# Reshaping a Nanobody Interface on a Glutathione S-Transferase Family Protein

The target is a glutathione S-transferase family protein from Labrys; the sequence shown may be only one domain of it. Many members of this family attach glutathione to other molecules.

Target sequence: MVYTLWGEPDSGSFMVEAALAEAGQDVHLIDIDLTKDEQHNAQYLAINPLGKIPALRFNDGTTIVQSAAILLALSEEHPEARLMPAHDAPDRRHALRWLIHVAAEIYPLIELYDYPLRFAPPETHETAMRSRVRQRIRERWQLVEQAASAEGSFLLSGFSAIDLAIAAISNWAIGNEWRAKECPKLTRITETVAQRPVIAPIWRRHFGEQEN

The site combines helical residues, among them Tyr113, Asp114, Pro116, Leu117, Arg118, Glu126, Arg130 and Arg134, with loop residues such as Asp37, Tyr115, Pro122, His125 and Trp172. It therefore offers greasy patches, aromatic rings and charges of both signs.

The binder is a nanobody, a single antibody domain that makes contact mainly through three loops, CDR1 to CDR3. Its residues are numbered sequentially along the chain, not by an antibody scheme.

Starting binder sequence: DVQLVESGGGLVQAGGSLRLSCAASGFTFGRYEMYWGRQAPGKGREWVSGIDHNGRTTAYASSVKGRFTISRDNAKNTLYLQMNNLKPEDTALYYCVKGGPLSGRGGDEEDDEDYWGQGTQVTVSS

Here is the predicted structure of the unmutated complex.
Amino acid sequence: MVYTLWGEPDSGSFMVEAALAEAGQDVHLIDIDLTKDEQHNAQYLAINPLGKIPALRFNDGTTIVQSAAILLALSEEHPEARLMPAHDAPDRRHALRWLIHVAAEIYPLIELYDYPLRFAPPETHETAMRSRVRQRIRERWQLVEQAASAEGSFLLSGFSAIDLAIAAISNWAIGNEWRAKECPKLTRITETVAQRPVIAPIWRRHFGEQEN
Amino acid sequence: DVQLVESGGGLVQAGGSLRLSCAASGFTFGRYEMYWGRQAPGKGREWVSGIDHNGRTTAYASSVKGRFTISRDNAKNTLYLQMNNLKPEDTALYYCVKGGPLSGRGGDEEDDEDYWGQGTQVTVSS
């Protein structure tokens, strides 16, 4: 069997697709059209009751949701892709901490920034709410920036799934000018990910003309 | 370029109904929250109603709740406002509003602002 990825271009499913490409794995892509609310049809809700993408079916038929969980699972199946340090590597705990920081402390705030109506009536979201959420996202990215290596990857040991998460998520909500000024290491990491040979065509399909 | 073209306004007697439409172009309509706002003569702009990108979440100002219904057709890039039981205090210029940028290219403080159309006039006579 081949991996099956439920996702959409221009979304967080980029991380999983890029990770599979780095692992040299074929994938069957099933597009979930968010503009048609396909993420809430009965077929997809049976896969992910939250109605969110991505979801990945593995070669053994098991299906996992949550992008960080999927990335960790792929790192275990394909250790030579070096999506994460080996389980006994000295930087393994550091890598886990920061992948989860991005997935649990930052990524949930992106929904609040993008879709404030889900959380508050319209009178409140056009005021300080977006600005407050952006500030919290920025603060959490500054911690990632401080922890990142200066070498074009988050880990000093080189490329990892953390770089994929940075590249996808740090383009959202915080402003490109702010990121370039206040997070130059994250900016470099993002550029490096986008230019990796197996990722470059995936980057273009997801984000199109990232002209900078 | 983002364009929002409102239509369906007009003169109506109190208790009557109107349906406003907004044709949207220049962005991926189905990825954005959309809103109706209004401005009465001599007053500031106020929010009337909002709808999330897939239509599942709607919200209304207390002054219109139960009388107005927001909807969208993502296949036609069109936002609607069904206005029933209109009152003279509903007289205003009604605006279609695109929610601020999704996280992609937005995020600077100046980028938080919503985009407002040119509006369509609704006048409710007593």

In the starting model, the binder's Glu33 and Tyr35 (CDR1) lie against the target's Leu117, and its Ser103 and Asp112 (CDR3) hydrogen-bond to Asp114 and Tyr113. All structures and effects described here are expected from a structure prediction model, not measured, and may not reflect real binding.

Each step changes the parent sequence, meaning the best design so far.

## Step 1: G50N

Looking at G50N, in CDR2, the predicted binding verdict is strongly unfavorable. In the parent sequence, Gly50 only grazes the target's Leu117 and Pro122. With Asn50 the model no longer settles on a reliable placement, so no new contacts can be read. A likely reason is that glycine has no side chain, whereas asparagine puts a polar one beside two nonpolar residues. The parent sequence stays unchanged.

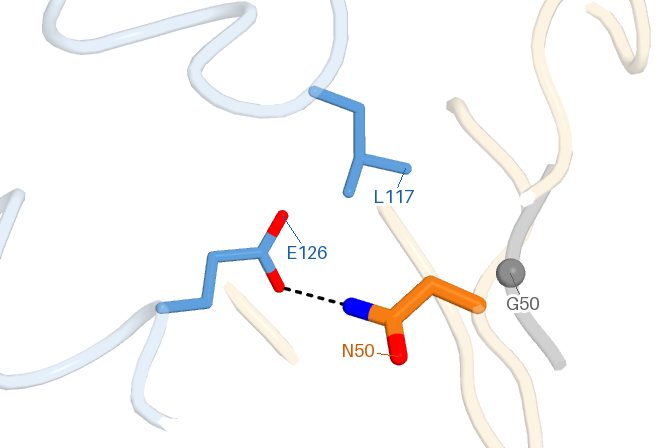
G50N in close-up, with the old side chain in gray, the new one in orange and the target's Leu117 and Glu126 in blue. Dashes in these pictures mark polar contacts in a single prediction; the description keeps to bonds found in a majority of the models.

## Step 2: Y35N and I51T

The entry for Y35N (CDR1) with I51T (CDR2) lists the predicted effect on binding as roughly null. Tyr35 packs against the target's Leu117, while Asn35 makes only slight contact with Glu126. Residue 51 grazes Leu117 before and after. The binder's Arg31 also loses its salt bridge with the target's Glu8. These losses would suggest a weaker design, so the contacts do not explain the even result. Neither substitution is carried forward.

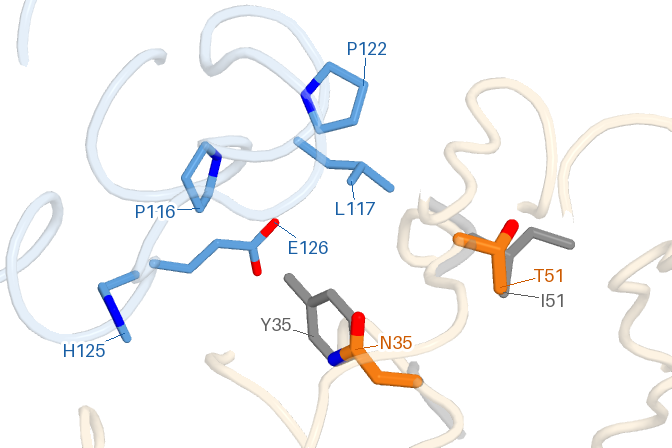
Y35N and I51T beside the target's Pro116, Leu117, Pro122, His125 and Glu126.

## Step 3: I51F

Should the binder carry I51F, its affinity for the target is predicted to fall sharply. Ile51, in CDR2, touches the target's Leu117 only lightly, and the model finds no dependable arrangement for Phe51. Both side chains are nonpolar, so the larger size of phenylalanine is the likelier problem. The parent sequence keeps Ile51.

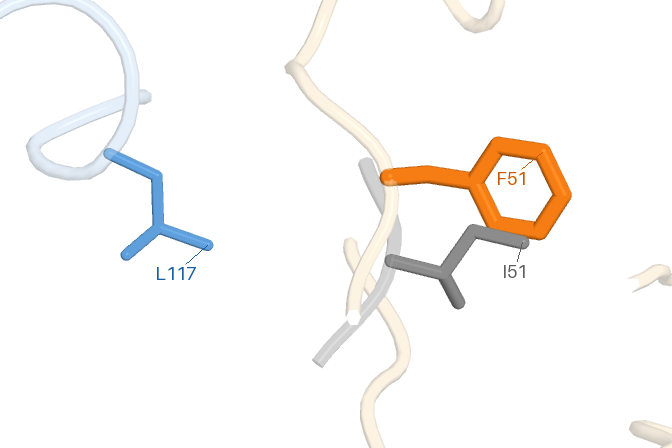
I51F beside the target's Leu117.

## Step 4: D52Y

The annotation for D52Y, in CDR2, reads: probably a much worse binder, by prediction. Asp52 sits lightly against the target's Leu117 and Arg118. Once tyrosine replaces it, the predicted complex is too uncertain to interpret. The substitution removes a negative charge near the positive Arg118, which may account for the drop, although tyrosine is also much bulkier. Asp52 remains.

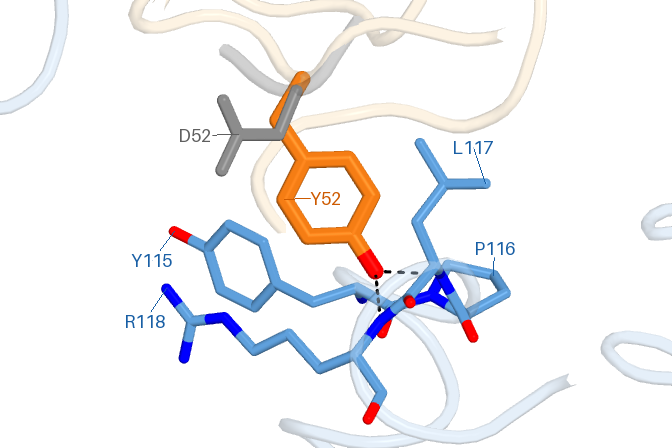
D52Y beside the target's Tyr115, Pro116, Leu117 and Arg118.

## Step 5: G50R, L102M and D108E

Looking at G50R, L102M and D108E together, the predicted binding verdict is unfavorable. In the parent sequence, Gly50 grazes the target's Leu117 and Pro122, Leu102 (CDR3) packs on Asp114 and Tyr115, and Asp108 (CDR3) lies near Glu177, a residue of like charge. None of the replacements has a trustworthy position in the model. D108E keeps the negative charge and L102M stays nonpolar, so G50R is the most drastic change, but the step cannot divide the blame. All three are dropped.

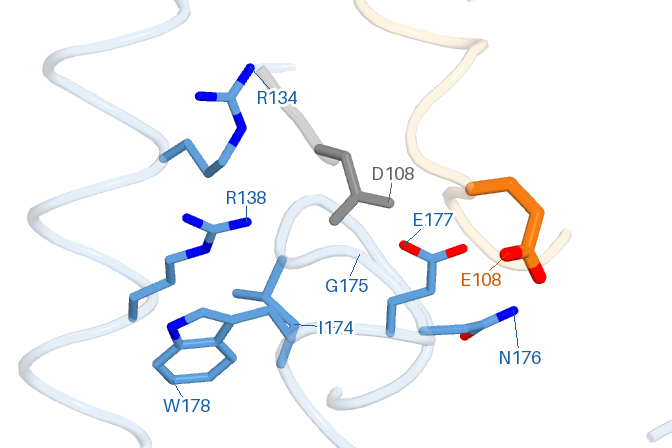
D108E, laid onto the earlier design's pose, near the target's Arg134, Arg138, Ile174, Gly175, Asn176, Glu177 and Trp178.

## Step 6: G30D, L102H and D112T

The entry for G30D (CDR1), L102H and D112T (both CDR3) lists the predicted effect on binding as unfavorable. Gly30 brushes the target's Thr35, and Leu102 packs on Asp114 and Tyr115. Asp112 does more: it hydrogen-bonds to Tyr113 and forms a salt bridge with Arg134. The new contacts cannot be read with confidence. Threonine is uncharged and cannot keep that salt bridge, a plausible part of the loss, though the three effects are not separated. The parent sequence stands.

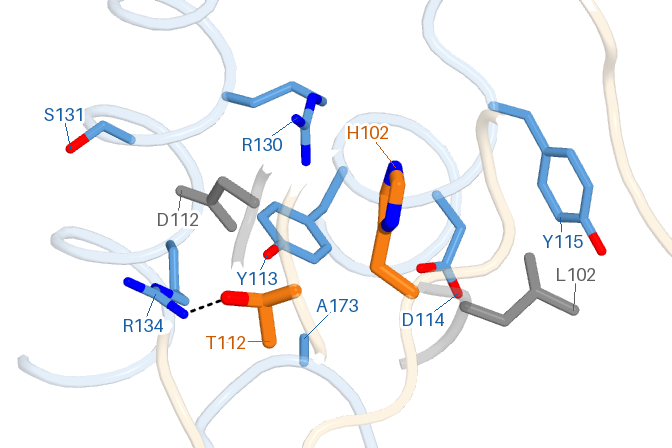
L102H and D112T near the target's Tyr113, Asp114, Tyr115, Arg130, Ser131, Arg134 and Ala173.

## Step 7: E33W, Y35M and P101D

Should the binder carry E33W, Y35M and P101D, its affinity for the target is predicted to fall sharply. Glu33 packs on the target's Tyr115, Pro116 and Leu117, Tyr35 packs on Leu117, and the backbone of Pro101 (CDR3) hydrogen-bonds to Arg130. The altered design has no well-defined predicted interface. Three contacting positions change at once, so no single cause can be named. None of the changes is kept.

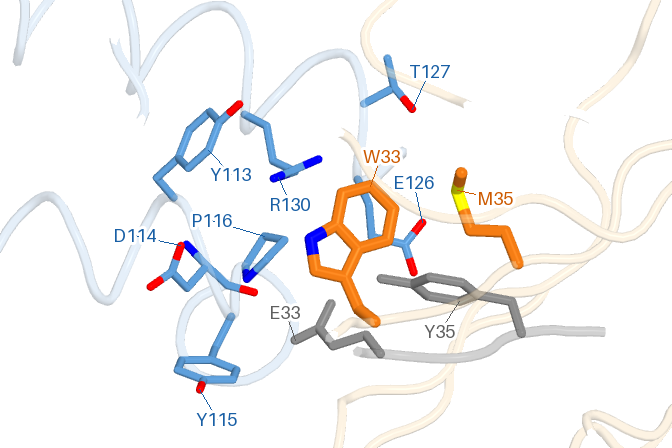
E33W and Y35M near the target's Tyr113, Asp114, Tyr115, Pro116, Glu126, Thr127 and Arg130.

## Step 8: L102K, G104V and R105G

The annotation for L102K, G104V and R105G, all in CDR3, reads: probably a better binder, by prediction. Lys102 still packs on the target's Tyr115 but no longer on Asp114. Val104 packs on Trp172, which Gly104 only grazed. Arg105 had no steady contact, whereas Gly105 forms a backbone-to-backbone hydrogen bond with Asn171. The binder's Glu109 loses its salt bridge with Arg138. The added nonpolar surface against Trp172 may help, but the gain belongs to the trio. All three substitutions enter the parent sequence.

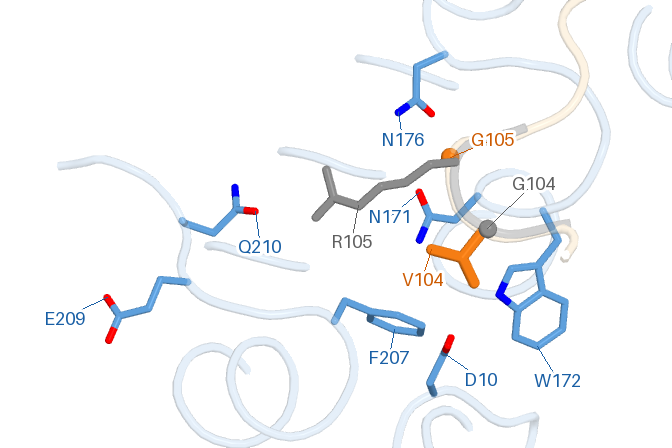
G104V and R105G near the target's Asp10, Asn171, Trp172, Asn176, Phe207, Glu209 and Gln210.

## Step 9: D112Y

Looking at D112Y, the predicted binding verdict is unfavorable. Asp112 hydrogen-bonds to the target's Tyr113, bonds through its backbone to Arg130, and forms a salt bridge with Arg134. Tyr112 instead packs on Thr127 and Arg130. Elsewhere, Glu33 gains packing on Pro116, while His53 loses a hydrogen bond to Arg118. The likeliest cost is the lost negative charge, which tyrosine's packing does not replace. Asp112 stays.

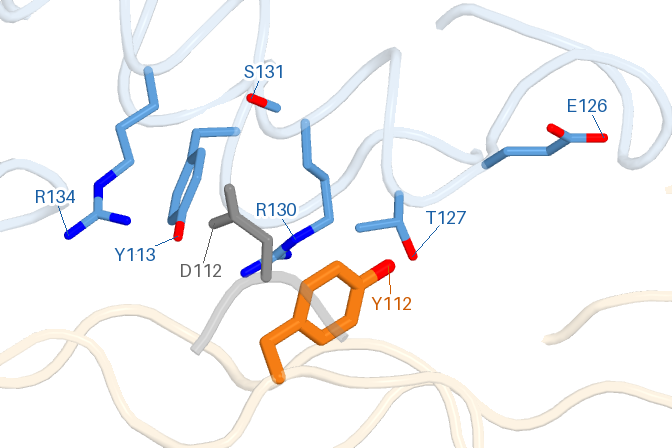
D112Y near the target's Tyr113, Glu126, Thr127, Arg130, Ser131 and Arg134.

## Step 10: G50W and A59I

The entry for G50W and A59I, both in CDR2, lists the predicted effect on binding as unfavorable. Trp50 gains packing on the target's Leu117, but Ile59 only skims Pro122, where Ala59 packed on both Pro121 and Pro122. The whole pose shifts: Glu33 gains a salt bridge with Arg118 yet loses its hydrogen bond to the backbone of Leu117. Accommodating the large tryptophan may force the shift, though the pair is untested separately. Neither change is retained.

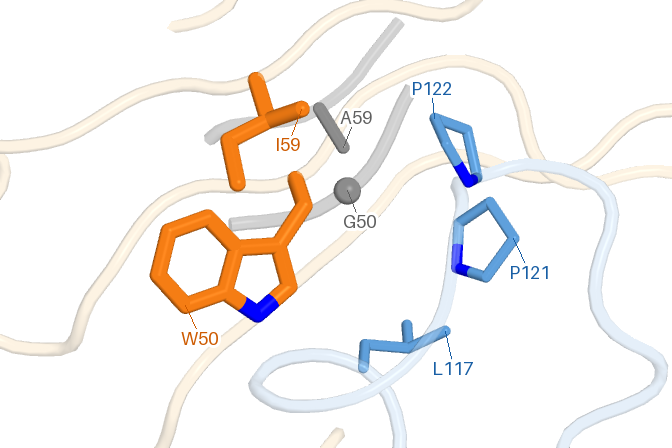
G50W and A59I near the target's Leu117, Pro121 and Pro122.

## Step 11: G50R, G100Y and G106Y

Should the binder carry G50R, G100Y and G106Y, its affinity for the target is predicted to fall sharply. Gly50 and Gly100 (CDR3) make only light contact, with Leu117 and Pro122 and with Arg130 respectively. Gly106 (CDR3) shares a backbone-to-backbone hydrogen bond with the target's Gly175. The model offers no reliable view of the replacements. Three glycines give way to large side chains, so crowding is a reasonable suspicion, without showing where. The parent sequence keeps all three glycines.

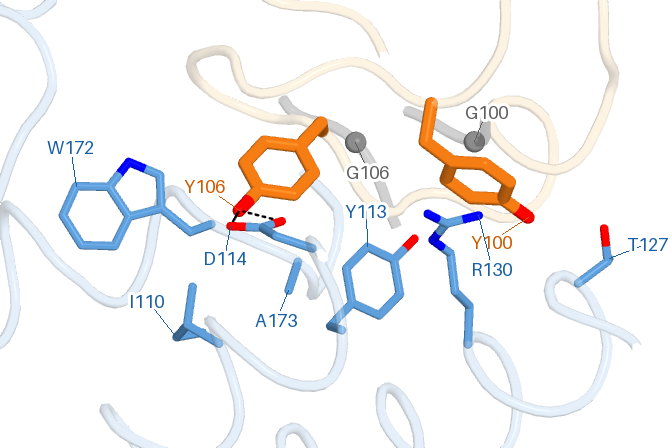
G100Y and G106Y near the target's Ile110, Tyr113, Asp114, Thr127, Arg130, Trp172 and Ala173.

## Step 12: D52N

The annotation for D52N reads: probably a much worse binder, by prediction. In the current parent sequence, Asp52 forms a salt bridge with the target's Arg118. Asparagine is nearly the same size but neutral, and the model loses its confident placement. This points to the charge, rather than the bulk, as what matters here, in keeping with the result for D52Y. Asp52 remains.

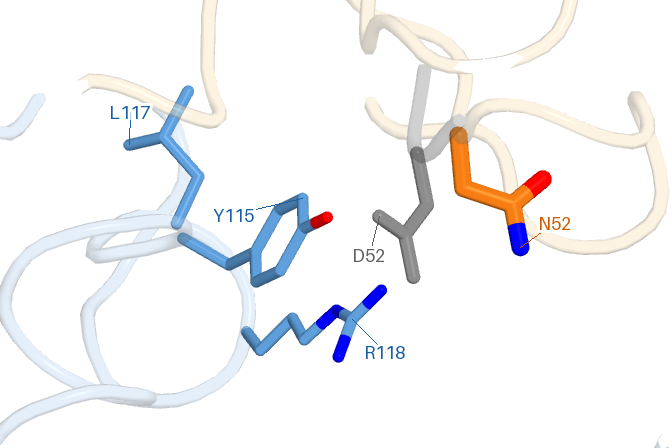
D52N near the target's Tyr115, Leu117 and Arg118.

## Step 13: Y35H and G106Y

Looking at Y35H with G106Y, the predicted binding verdict is strongly unfavorable. Tyr35 packs on the target's Pro122 and Glu126 and hydrogen-bonds to Glu126, while Gly106 keeps its backbone pairing with Gly175. Neither replacement can be placed with confidence. Tyrosine at 106 again adds bulk where glycine had none, but Y35H could be equally responsible. Both are set aside.

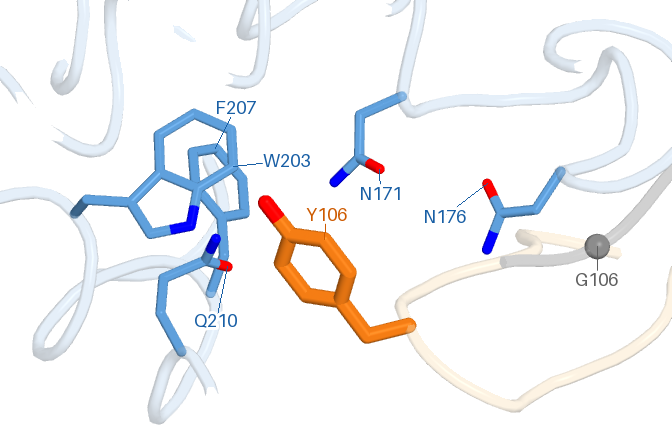
G106Y, laid onto the earlier design's pose, near the target's Asn171, Asn176, Trp203, Phe207 and Gln210.

## Step 14: G30S

The entry for G30S, in CDR1, lists the predicted effect on binding as unfavorable. Ser30 packs on the target's Thr35, which Gly30 only grazed, so the local contact improves. Tyr35 moves its packing from Pro122 to Leu117 and His125. Two side-chain hydrogen bonds disappear: Glu33 to the backbone of Leu117, and His53 to Arg118. Those losses may outweigh the small local gain. Gly30 stays.

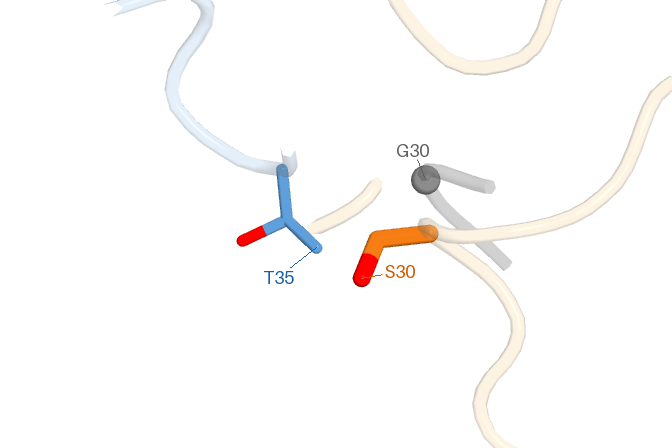
G30S beside the target's Thr35.

## Step 15: G30F and S103V

Should the binder carry G30F and S103V, its affinity for the target is predicted to fall. Phe30 packs on the target's Thr35. Ser103 (CDR3) hydrogen-bonds to Asp114 through both backbone and side chain, and packs on Trp172 and Ala173; Val103 merely skims Trp172. Glu33 gains a salt bridge with Arg130. Valine's side chain cannot hydrogen-bond, a likely contributor to the loss, though G30F is not ruled out. The parent sequence is unchanged.

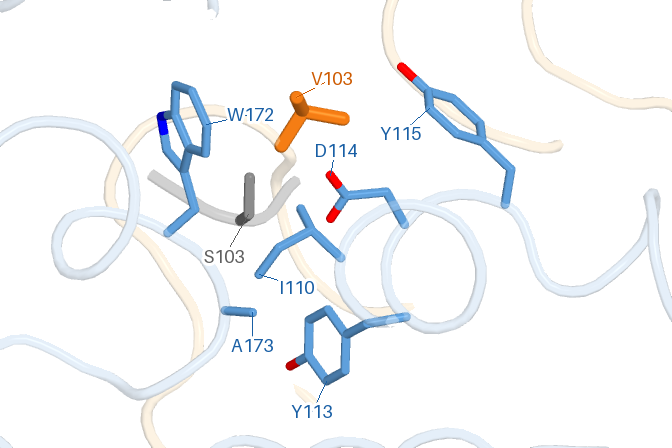
S103V near the target's Ile110, Tyr113, Asp114, Tyr115, Trp172 and Ala173.

## Step 16: E33L and G107N

The annotation for E33L (CDR1) with G107N (CDR3) reads: probably a much better binder, by prediction. Glu33 packs on Tyr115 and Leu117 and hydrogen-bonds to the backbone of Leu117, but lies near the like-charged Glu126. Leu33 packs on Pro116 and Leu117. Asn107 has no steady contact, and the backbone bond from residue 107 to Arg138 is lost. The pose shifts, and Tyr35 gains packing on Leu117. Replacing a repelled charge with a nonpolar side chain may explain the gain, though E33L is not isolated. Both substitutions join the parent sequence.

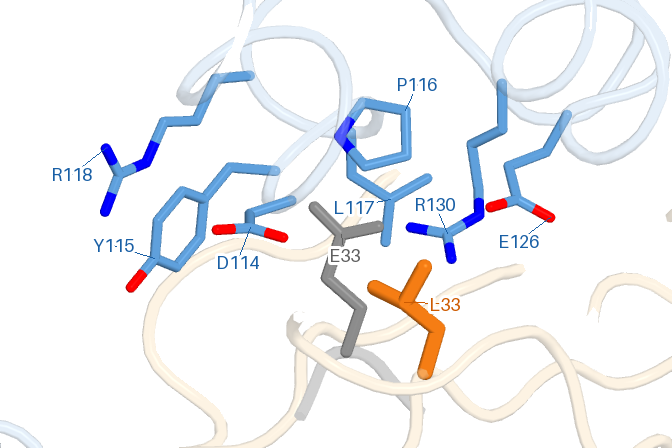
E33L near the target's Asp114, Tyr115, Pro116, Leu117, Arg118, Glu126 and Arg130.

## Step 17: A59K

Looking at A59K, in CDR2, the predicted binding verdict is favorable. Ala59 packs only on the target's Pro122. Lys59 packs on Leu117, Pro122 and Glu126, hydrogen-bonds to the backbone of Pro121 and Thr124, and forms a salt bridge with Glu126. Tyr35 loses its packing on Leu117, and Trp47 its packing on Pro122. A long, positive side chain suits a spot beside an acidic residue, which probably outweighs those losses. Lys59 is carried forward.

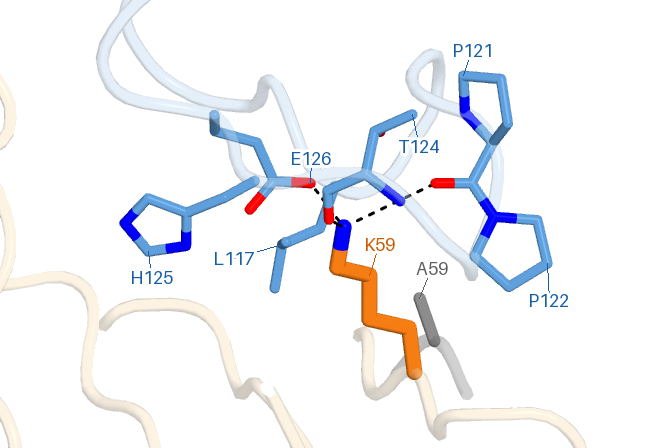
A59K near the target's Leu117, Pro121, Pro122, Thr124, His125 and Glu126.

## The best design

The last parent sequence is the best overall, and is predicted to bind far better than the starting design. It carries E33L, A59K, L102K, G104V, R105G and G107N.

Final binder sequence: DVQLVESGGGLVQAGGSLRLSCAASGFTFGRYLMYWGRQAPGKGREWVSGIDHNGRTTKYASSVKGRFTISRDNAKNTLYLQMNNLKPEDTALYYCVKGGPKSVGGNDEEDDEDYWGQGTQVTVSS

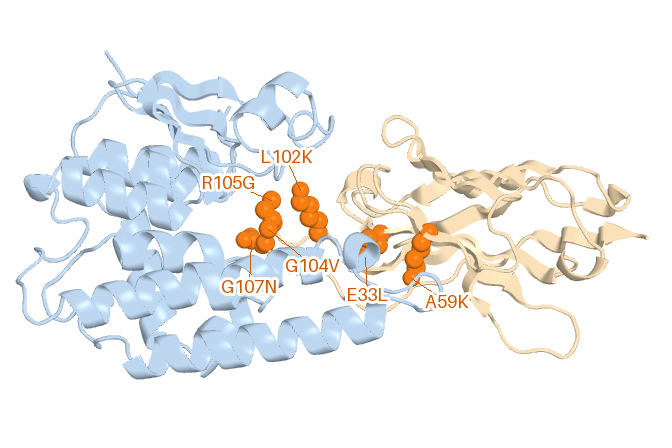
The whole final complex, with the target in pale blue, the binder in pale orange and the side chains that differ from the start as orange spheres.

## What this target wants from a binder

The predictions favor matching each patch of the site with its own chemistry. Facing Pro116 and Leu117, position 33 appears to want a nonpolar side chain; leucine arrived with G107N, and tryptophan failed only in a group, so neither is settled alone. Near Glu126, position 59 favors lysine, the clearest single gain.

Acids belong opposite the target's arginines. Asp52 faces Arg118, and both neutral replacements, each tried alone, are predicted to be far worse. Asp112 serves Arg130 and Arg134, and tyrosine alone does not replace it.

In CDR3, Ser103 is best kept for its bonds to Asp114, although its replacement was tested only alongside G30F. Lys102, Val104 and Gly105 are favored as a set, with Val104 lying on Trp172.

The main things to avoid are added side chains at Gly50 and Gly30, where even asparagine and serine, respectively, are unfavorable alone, and phenylalanine at position 51. Tyrosine at Gly106 is also suspect, though it was never tried by itself. Tyr35 makes useful contacts with Glu126 and His125, but its importance remains uncertain, since asparagine there, paired with I51T, made little predicted difference.